Q: What is the target, and where does the binder sit?

A: It is UbiV, a ubiquinone biosynthesis protein from Alphaproteobacteria. The site spans strands, loops and helices, mixing hydrophobic and charged side chains. All structures and binding outcomes here are computed by a model, not measured.

Q: Here is the target sequence: MTSITLGPLLFNWKPDAFRDFYFRMADAEAIDIVHVGEVVCSKRTPFLDPVIPEVIERLQASGKQVVASSLALIMNDREAAQARDLAESGLLVEANDISVAAMMAGRSFVAGPLLNIYNEGTLATLEAMGAVRVCLPAELAADAIGQLAAKAKMGIEVQAFGRLPLAISARCYAARARGLSKDGCQYVCADDPDGMAVETLDEVPFLAVNGTQTMSYHHMSLLGEVGDLVRRGVSSIRLWPHVTDMAQVAGLFRAVLDGRLAPAEAEDRLAALVPGAEFANGYIHGRPGHQYVEMEL

And here is the starting minibinder: GEILMSLAELPKLAMYLAGPQARVIDVIERGDTITIDMRNDDTIATFIFQDDGEPDDGDVDLRVRLRSVLDN

Folding the sequences together gives this model.
Amino acid sequence: MTSITLGPLLFNWKPDAFRDFYFRMADAEAIDIVHVGEVVCSKRTPFLDPVIPEVIERLQASGKQVVASSLALIMNDREAAQARDLAESGLLVEANDISVAAMMAGRSFVAGPLLNIYNEGTLATLEAMGAVRVCLPAELAADAIGQLAAKAKMGIEVQAFGRLPLAISARCYAARARGLSKDGCQYVCADDPDGMAVETLDEVPFLAVNGTQTMSYHHMSLLGEVGDLVRRGVSSIRLWPHVTDMAQVAGLFRAVLDGRLAPAEAEDRLAALVPGAEFANGYIHGRPGHQYVEMEL
Amino acid sequence: GEILMSLAELPKLAMYLAGPQARVIDVIERGDTITIDMRNDDTIATFIFQDDGEPDDGDVDLRVRLRSVLDN
Repeated sequence: MTSITLGPLLFNWKPDAFRDFYFRMADAEAIDIVHVGEVVCSKRTPFLDPVIPEVIERLQASGKQVVASSLALIMNDREAAQARDLAESGLLVEANDISVAAMMAGRSFVAGPLLNIYNEGTLATLEAMGAVRVCLPAELAADAIGQLAAKAKMGIEVQAFGRLPLAISARCYAARARGLSKDGCQYVCADDPDGMAVETLDEVPFLAVNGTQTMSYHHMSLLGEVGDLVRRGVSSIRLWPHVTDMAQVAGLFRAVLDGRLAPAEAEDRLAALVPGAEFANGYIHGRPGHQYVEMEL
Repeated sequence: GEILMSLAELPKLAMYLAGPQARVIDVIERGDTITIDMRNDDTIATFIFQDDGEPDDGDVDLRVRLRSVLDN
């Protein structure tokens, strides 16, 4: 029926924590598809590369579909070479940069959310290149998603839980916040395994930073909307990893999708899994992404 | 709070903070600073952009003020 995808880990977790997390996700019955790979900052890959093969093997042995997610901002020859190595790996690749999609042309690949596929023309172009699934950008309202799903010949995935990736910069905000440059960053983004909150000038948290990536402060949650999105033609929902029991989070989405748990009760349980989190669903309702729209009874 | 962002990413941030229906209501340029006010029915988002003095890589400093129209 509807697949549940665990998106790539966007934060900088230590290698043992990274491995142990994915080993637990291999046992999560509610999760069908698992993404691995560094999307945010190529400087993280030497620390994770030694554990990636055993993570992939463990996930595949548990029956998960494994997808390798590419770097999103490719700025130099070393990063381009890493992207080519990924494209030639034999794994199903999620392209998060158009250059990676071009490398995969004529072969099956997944079009990632950072390709910013907002319209039918771009969708059709990626289908012609070989895309078999697209993760839509989070900014689309339900009607727009439905229109794209009606035209699509590939799987349509929507982002349904977690801090939203909003921007990736050439320089590292986490390093700058500590008086460091990106070249001498000392990997301080690891100090904030769920993101470093950033406040407006009025001292209200509104964003989170993860190295070179800017994310939403609020955790998007579409527990109340996923049923309607499936009726509109969505075939997969994406959950972003966070410091919480993501197997239980996935279980809540599965229970709602299967009609075994009312969305309102699932939302209460989700709040208990991520204590202190502020939730948002504004984009799906045509509102600012940080807002939360209550369902009418 | 200050963040770095590529100017190409501004539309995503604007949609997150001000929404797809927001309108630009004011643009003020003063020296190396550009201030953009955007408003939807409920919210005014003020984006303050400044050249960060680093080599040109497309990144700018951004500061944001976000307030509810209904609070005023």

How do I tell their residues apart?

A: The binder has 72 residues, and every target residue discussed is numbered above 100. Each round is compared with the working design, the best so far.

Q: Binder Y16, in the helix, lies against target L166, L207, S216, Y283, G289 and H290 and hydrogen-bonds to H218. What is the net effect of Y16→T?

A: A large net loss in predicted binding, so Y16 stays. The model cannot place the variant reliably. Threonine is probably too short to fill the space the ring occupies.

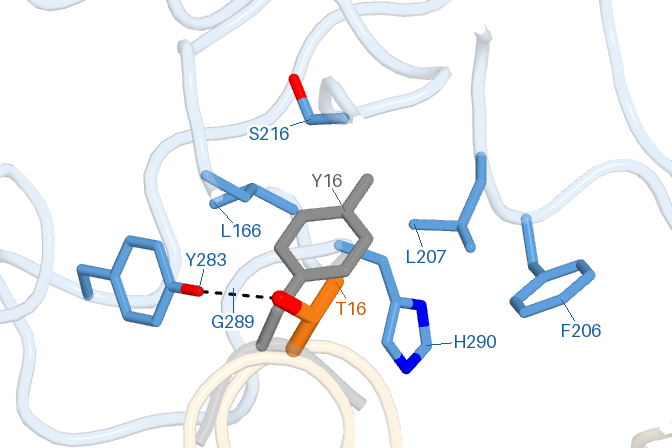
Y16→T near target L166, Y283 and H290, with the old side chain gray, the new one orange and target residues blue. These views use one predicted model apiece and draw its polar contacts as dashes; some don't hold up in repeat predictions, and the text doesn't count them.

Q: Binder L4 touches target R171 and R176, and loop residue D57 forms a salt bridge with R171. Is L4→V with D57→R harmful or helpful?

A: Neither; the prediction is roughly neutral, and the pair is set aside. Valine keeps leucine's partners, while R57 brings a like charge near R171 and binder D59 loses its hydrogen bonds to the target backbone. A new salt bridge from binder D52 to R176 may compensate.

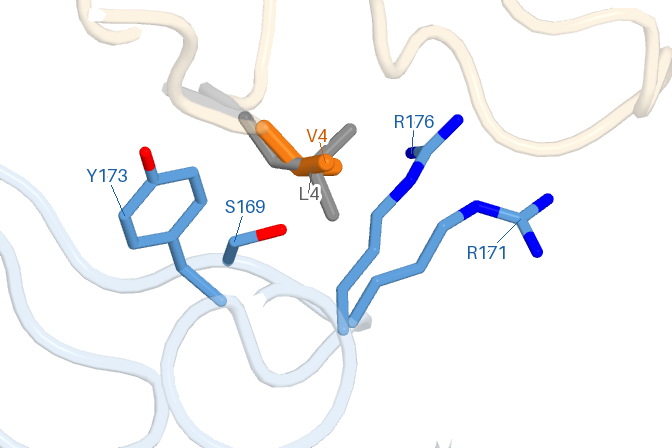
L4→V beside target R171, Y173 and R176.

Q: Binder E2 pairs with target R176, and M15 rests against target E139 and Y283. What's the binding outcome of E2→K with M15→R?

A: No meaningful shift is predicted, so neither is kept. K2 puts a positive charge beside R176, whereas R15 makes a salt bridge with E139 and a hydrogen bond to target Y118. The effects may cancel, or both may be small.

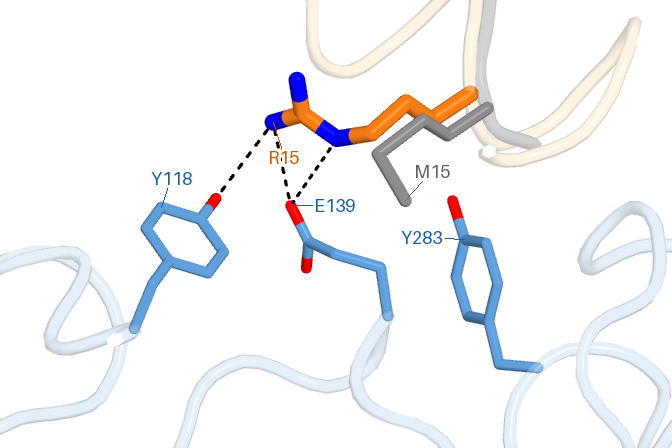
M15→R with target Y118, E139 and Y283.

Q: In the binder's helix, K12 hydrogen-bonds to target N116 and pairs with E139. What net effect does K12→R have?

A: None to speak of in the model, and lysine stays. Arginine preserves those interactions and reaches target L166, though binder Y16 loses its bond to H218. Either positive side chain seems to suit E139.

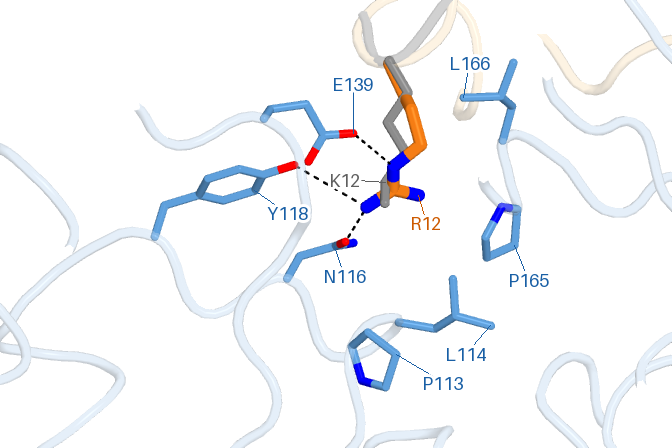
K12→R among target N116, E139 and L166.

Q: Binder I3, on the first strand, nestles against target Y173, V198 and L207, while L66 only grazes T200, D202 and H290. Do I3→E and L66→Q help or harm the complex?

A: They harm predicted binding and are dropped. No dependable arrangement of the complex emerges. A carboxylate in a hydrophobic patch is a plausible cause, but its effect cannot be separated from the glutamine's.

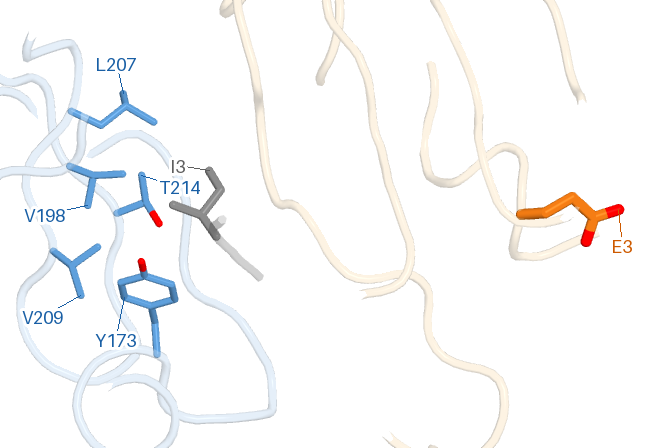
I3→E laid onto the earlier design's pose, near target Y173, V198 and L207.

Q: Binder G19, in a loop, brushes target R287 and P288, and strand residue D61 forms a salt bridge with R176. How does binding fare with G19→L and D61→W?

A: A large reduction is predicted, and the working design stands. The binder's placement becomes uncertain. The loop may need glycine's flexibility, or tryptophan may be too bulky beside R176.

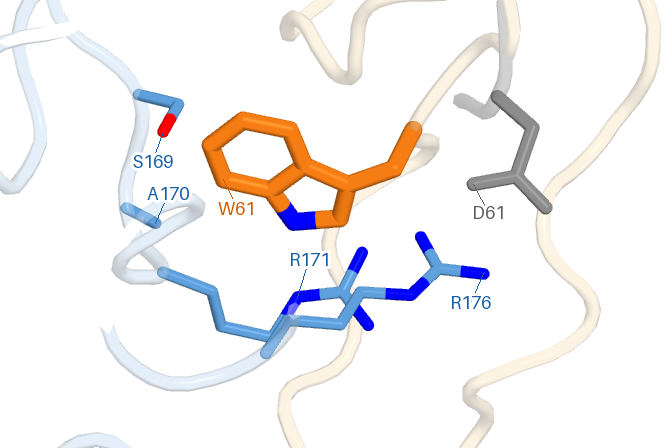
D61→W laid onto the earlier design's pose, near target A170, R171 and R176.

Q: Binder I3 still meets target Y173, V198 and L207, and helix residue A18 just reaches P288. What is the net effect of I3→V with A18→L?

A: A large net gain in predicted binding, and both enter the working design. V3 keeps V198 and L207, binder L4 takes up Y173, and binder M5 reaches target T214. Y16 gains a hydrogen bond to the backbone of target H218 but leaves L166 and L207, while L18 remains peripheral. The smaller valine may let the strand settle differently, though neither edit can be credited alone.

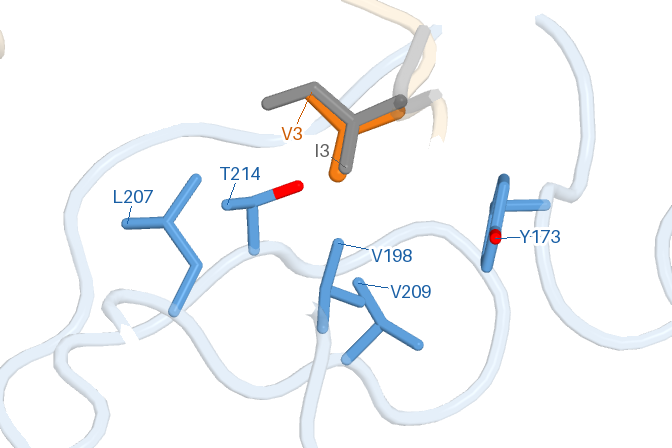
I3→V with target Y173, V198, L207 and T214.

Q: Binder L18 skims target P288, and the backbone of L66 now hydrogen-bonds to target D202. Is L18→F with L66→R helpful or harmful?

A: Roughly neutral in the model, so both leucines remain. F18 hardly engages P288, and R66 keeps the backbone bond while touching target T200. Binder R65 loses its salt bridge with D202, perhaps offsetting the added packing.

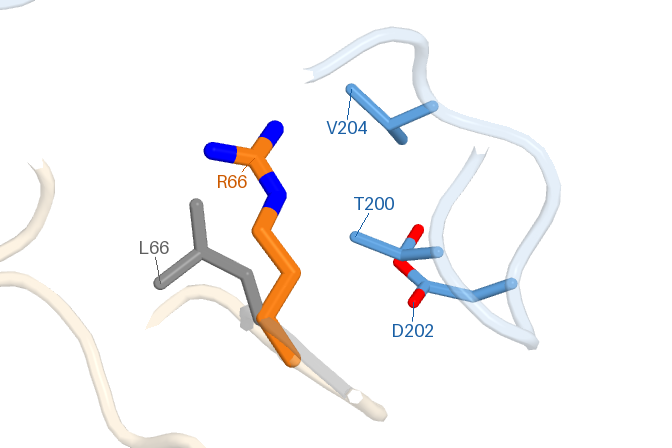
L66→R near target T200, D202 and V204.

Q: Binder Y16 now sits against target S216, Y283, G289 and H290, with hydrogen bonds to Y217 and H218, and R63 leans on target L201. What's the outcome of Y16→Q with R63→M?

A: A reduction in predicted binding, and neither carries forward. Q16 retains the backbone bonds to G289 and H290 and hydrogen-bonds to Y283, but loses S216, Y217 and H218. M63 still touches L201, so the missing ring is the likelier cause.

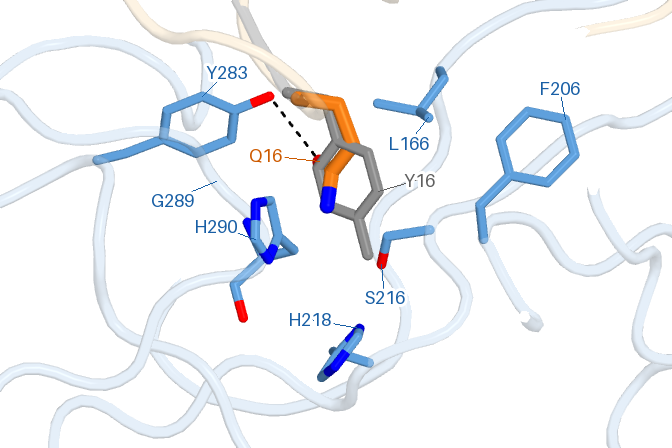
Y16→Q among target S216, H218, Y283 and H290.

Q: Binder E9, in the helix, contacts target A167. What does E9→N do to binding on balance?

A: The model gives a net gain, and N9 joins the working design. It still touches A167, while binder Y16 regains target L166, binder P20 regains R287, and binder L13 leaves L207. A shorter, uncharged side chain may suit the nonpolar alanine better, but the contacts offer no clear explanation.

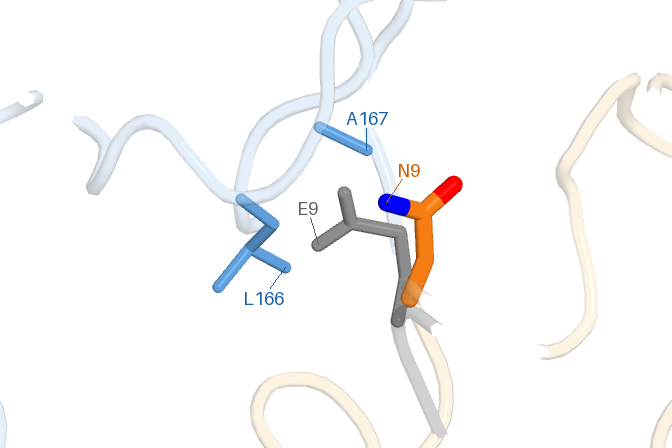
E9→N beside target L166 and A167.

Q: Binder V60 has only a glancing contact with target R171, and its neighbor D61 pairs with R176. Are V60→K and D61→L harmful or helpful?

A: Helpful, by prediction, and both are kept. K60 has no consistent partner, L61 lies against R176, and binder E2 adds packing with target Y173. Leucine may be using the hydrocarbon part of the arginine. The salt bridge appears dispensable, although the gain belongs to the edits together.

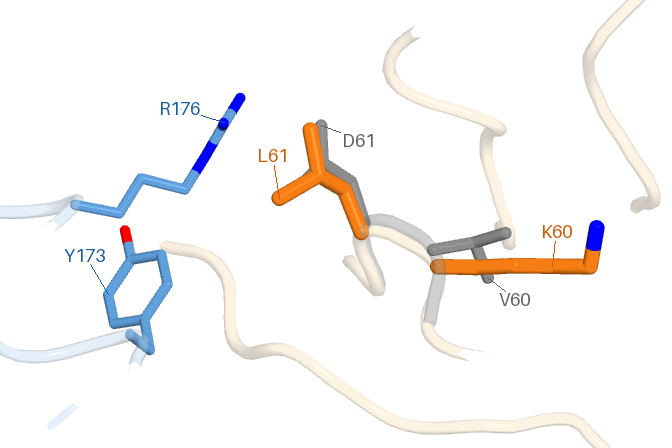
D61→L and V60→K with target Y173 and R176.

Q: In the binder's helix, L17 touches target F206 and bonds through its backbone to H290. Binder L66 touches T200 and bonds likewise to D202. What comes of L17→P with L66→M?

A: A large reduction in computed binding, so both are discarded. P17 and M66 each contact F206, but those backbone bonds are gone. Proline lacks an amide hydrogen and strains helices, so it probably disturbs the segment beside Y16, though methionine may contribute.

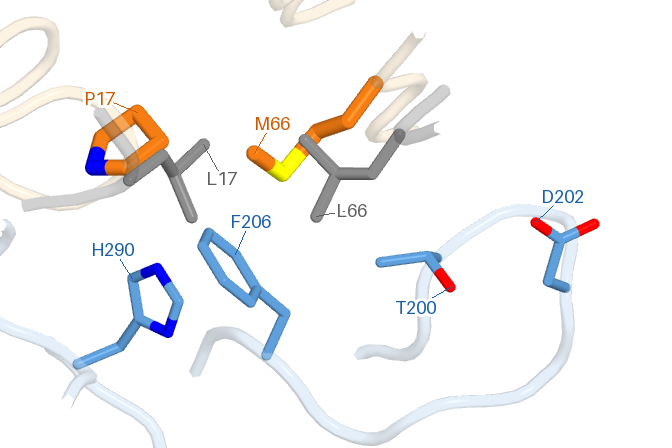
L17→P and L66→M near target T200, D202, F206 and H290.

Q: Binder L17 rests on target F206, while R65 touches L201 and forms a salt bridge with D202. What is the net effect of L17→F with R65→Y?

A: A predicted net loss, leaving the working design unchanged. F17 keeps leucine's contacts and adds target L207. Y65 holds L201 but gives up the salt bridge, and binder L66 loses its bond to D202. Releasing D202 may cost more than the extra packing returns.

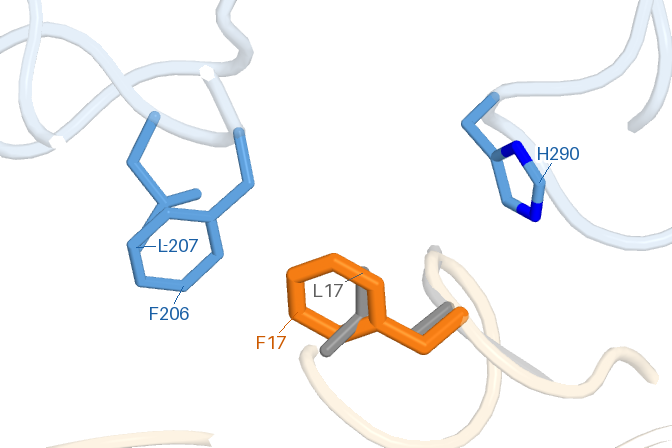
L17→F with target F206, L207 and H290.

Q: Binder E54, in a loop, lies along target R171, and V64 touches F206 while bonding backbone to backbone with L201. Does E54→Y with V64→W help or harm?

A: Neither; predicted binding is about level, and the edits are not adopted. Y54 stays on R171, and W64 keeps valine's contacts while spreading across target V198, E199, T200 and L207. Binder L66 loses T200 and D202, so the larger ring may simply trade one interaction for another.

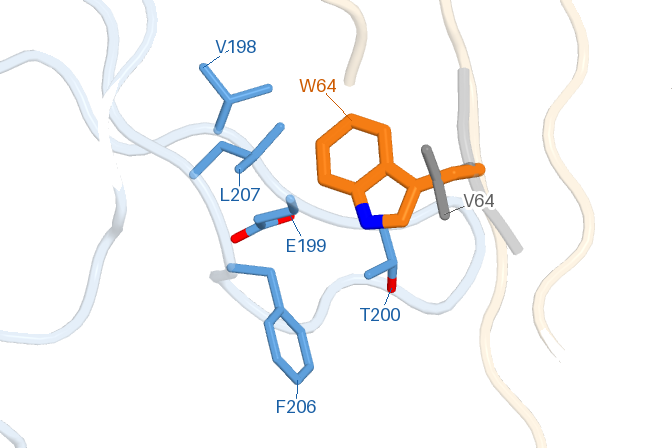
V64→W against target V198, E199, T200, F206 and L207.

Q: Which design ranks highest overall?

A: The one carrying I3→V, E9→N, A18→L, V60→K and D61→L, whose predicted binding is far better than the start's and whose interface is modelled with confidence. Its sequence is: GEVLMSLANLPKLAMYLLGPQARVIDVIERGDTITIDMRNDDTIATFIFQDDGEPDDGDKLLRVRLRSVLDN

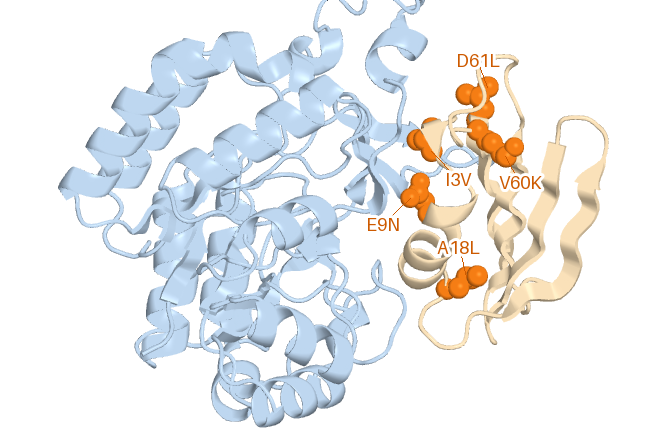
The whole final complex, with the target pale blue, the binder pale orange and side chains that differ from the start as orange spheres.

Q: What does this target want from a binder?

A: The predictions favor a helix anchored by tyrosine at binder position 16, its ring among target L166, S216 and Y283 and its hydroxyl near H218. Around it, they favor leucine at 17 against target F206 and asparagine over glutamate at 9, and accept lysine or arginine at 12 facing target E139.

On the binder's strands, the preferred design has valine at 3 against target V198 and L207, leucine at 61 against R176, a backbone bond from 64 to L201, and arginine at 65 paired with D202. The support for V3 is shared with L18, and that for L61 with K60. An acidic binder loop surrounds target R171 but tolerates some change at 54 and 57.

The predictions disfavor replacing the tyrosine at 16 with a smaller polar residue. Paired edits also caution against glutamate at 3, proline at 17, phenylalanine at 17 with tyrosine at 65, and leucine at 19 with tryptophan at 61. A larger side chain that touches more of the target does not necessarily improve predicted binding.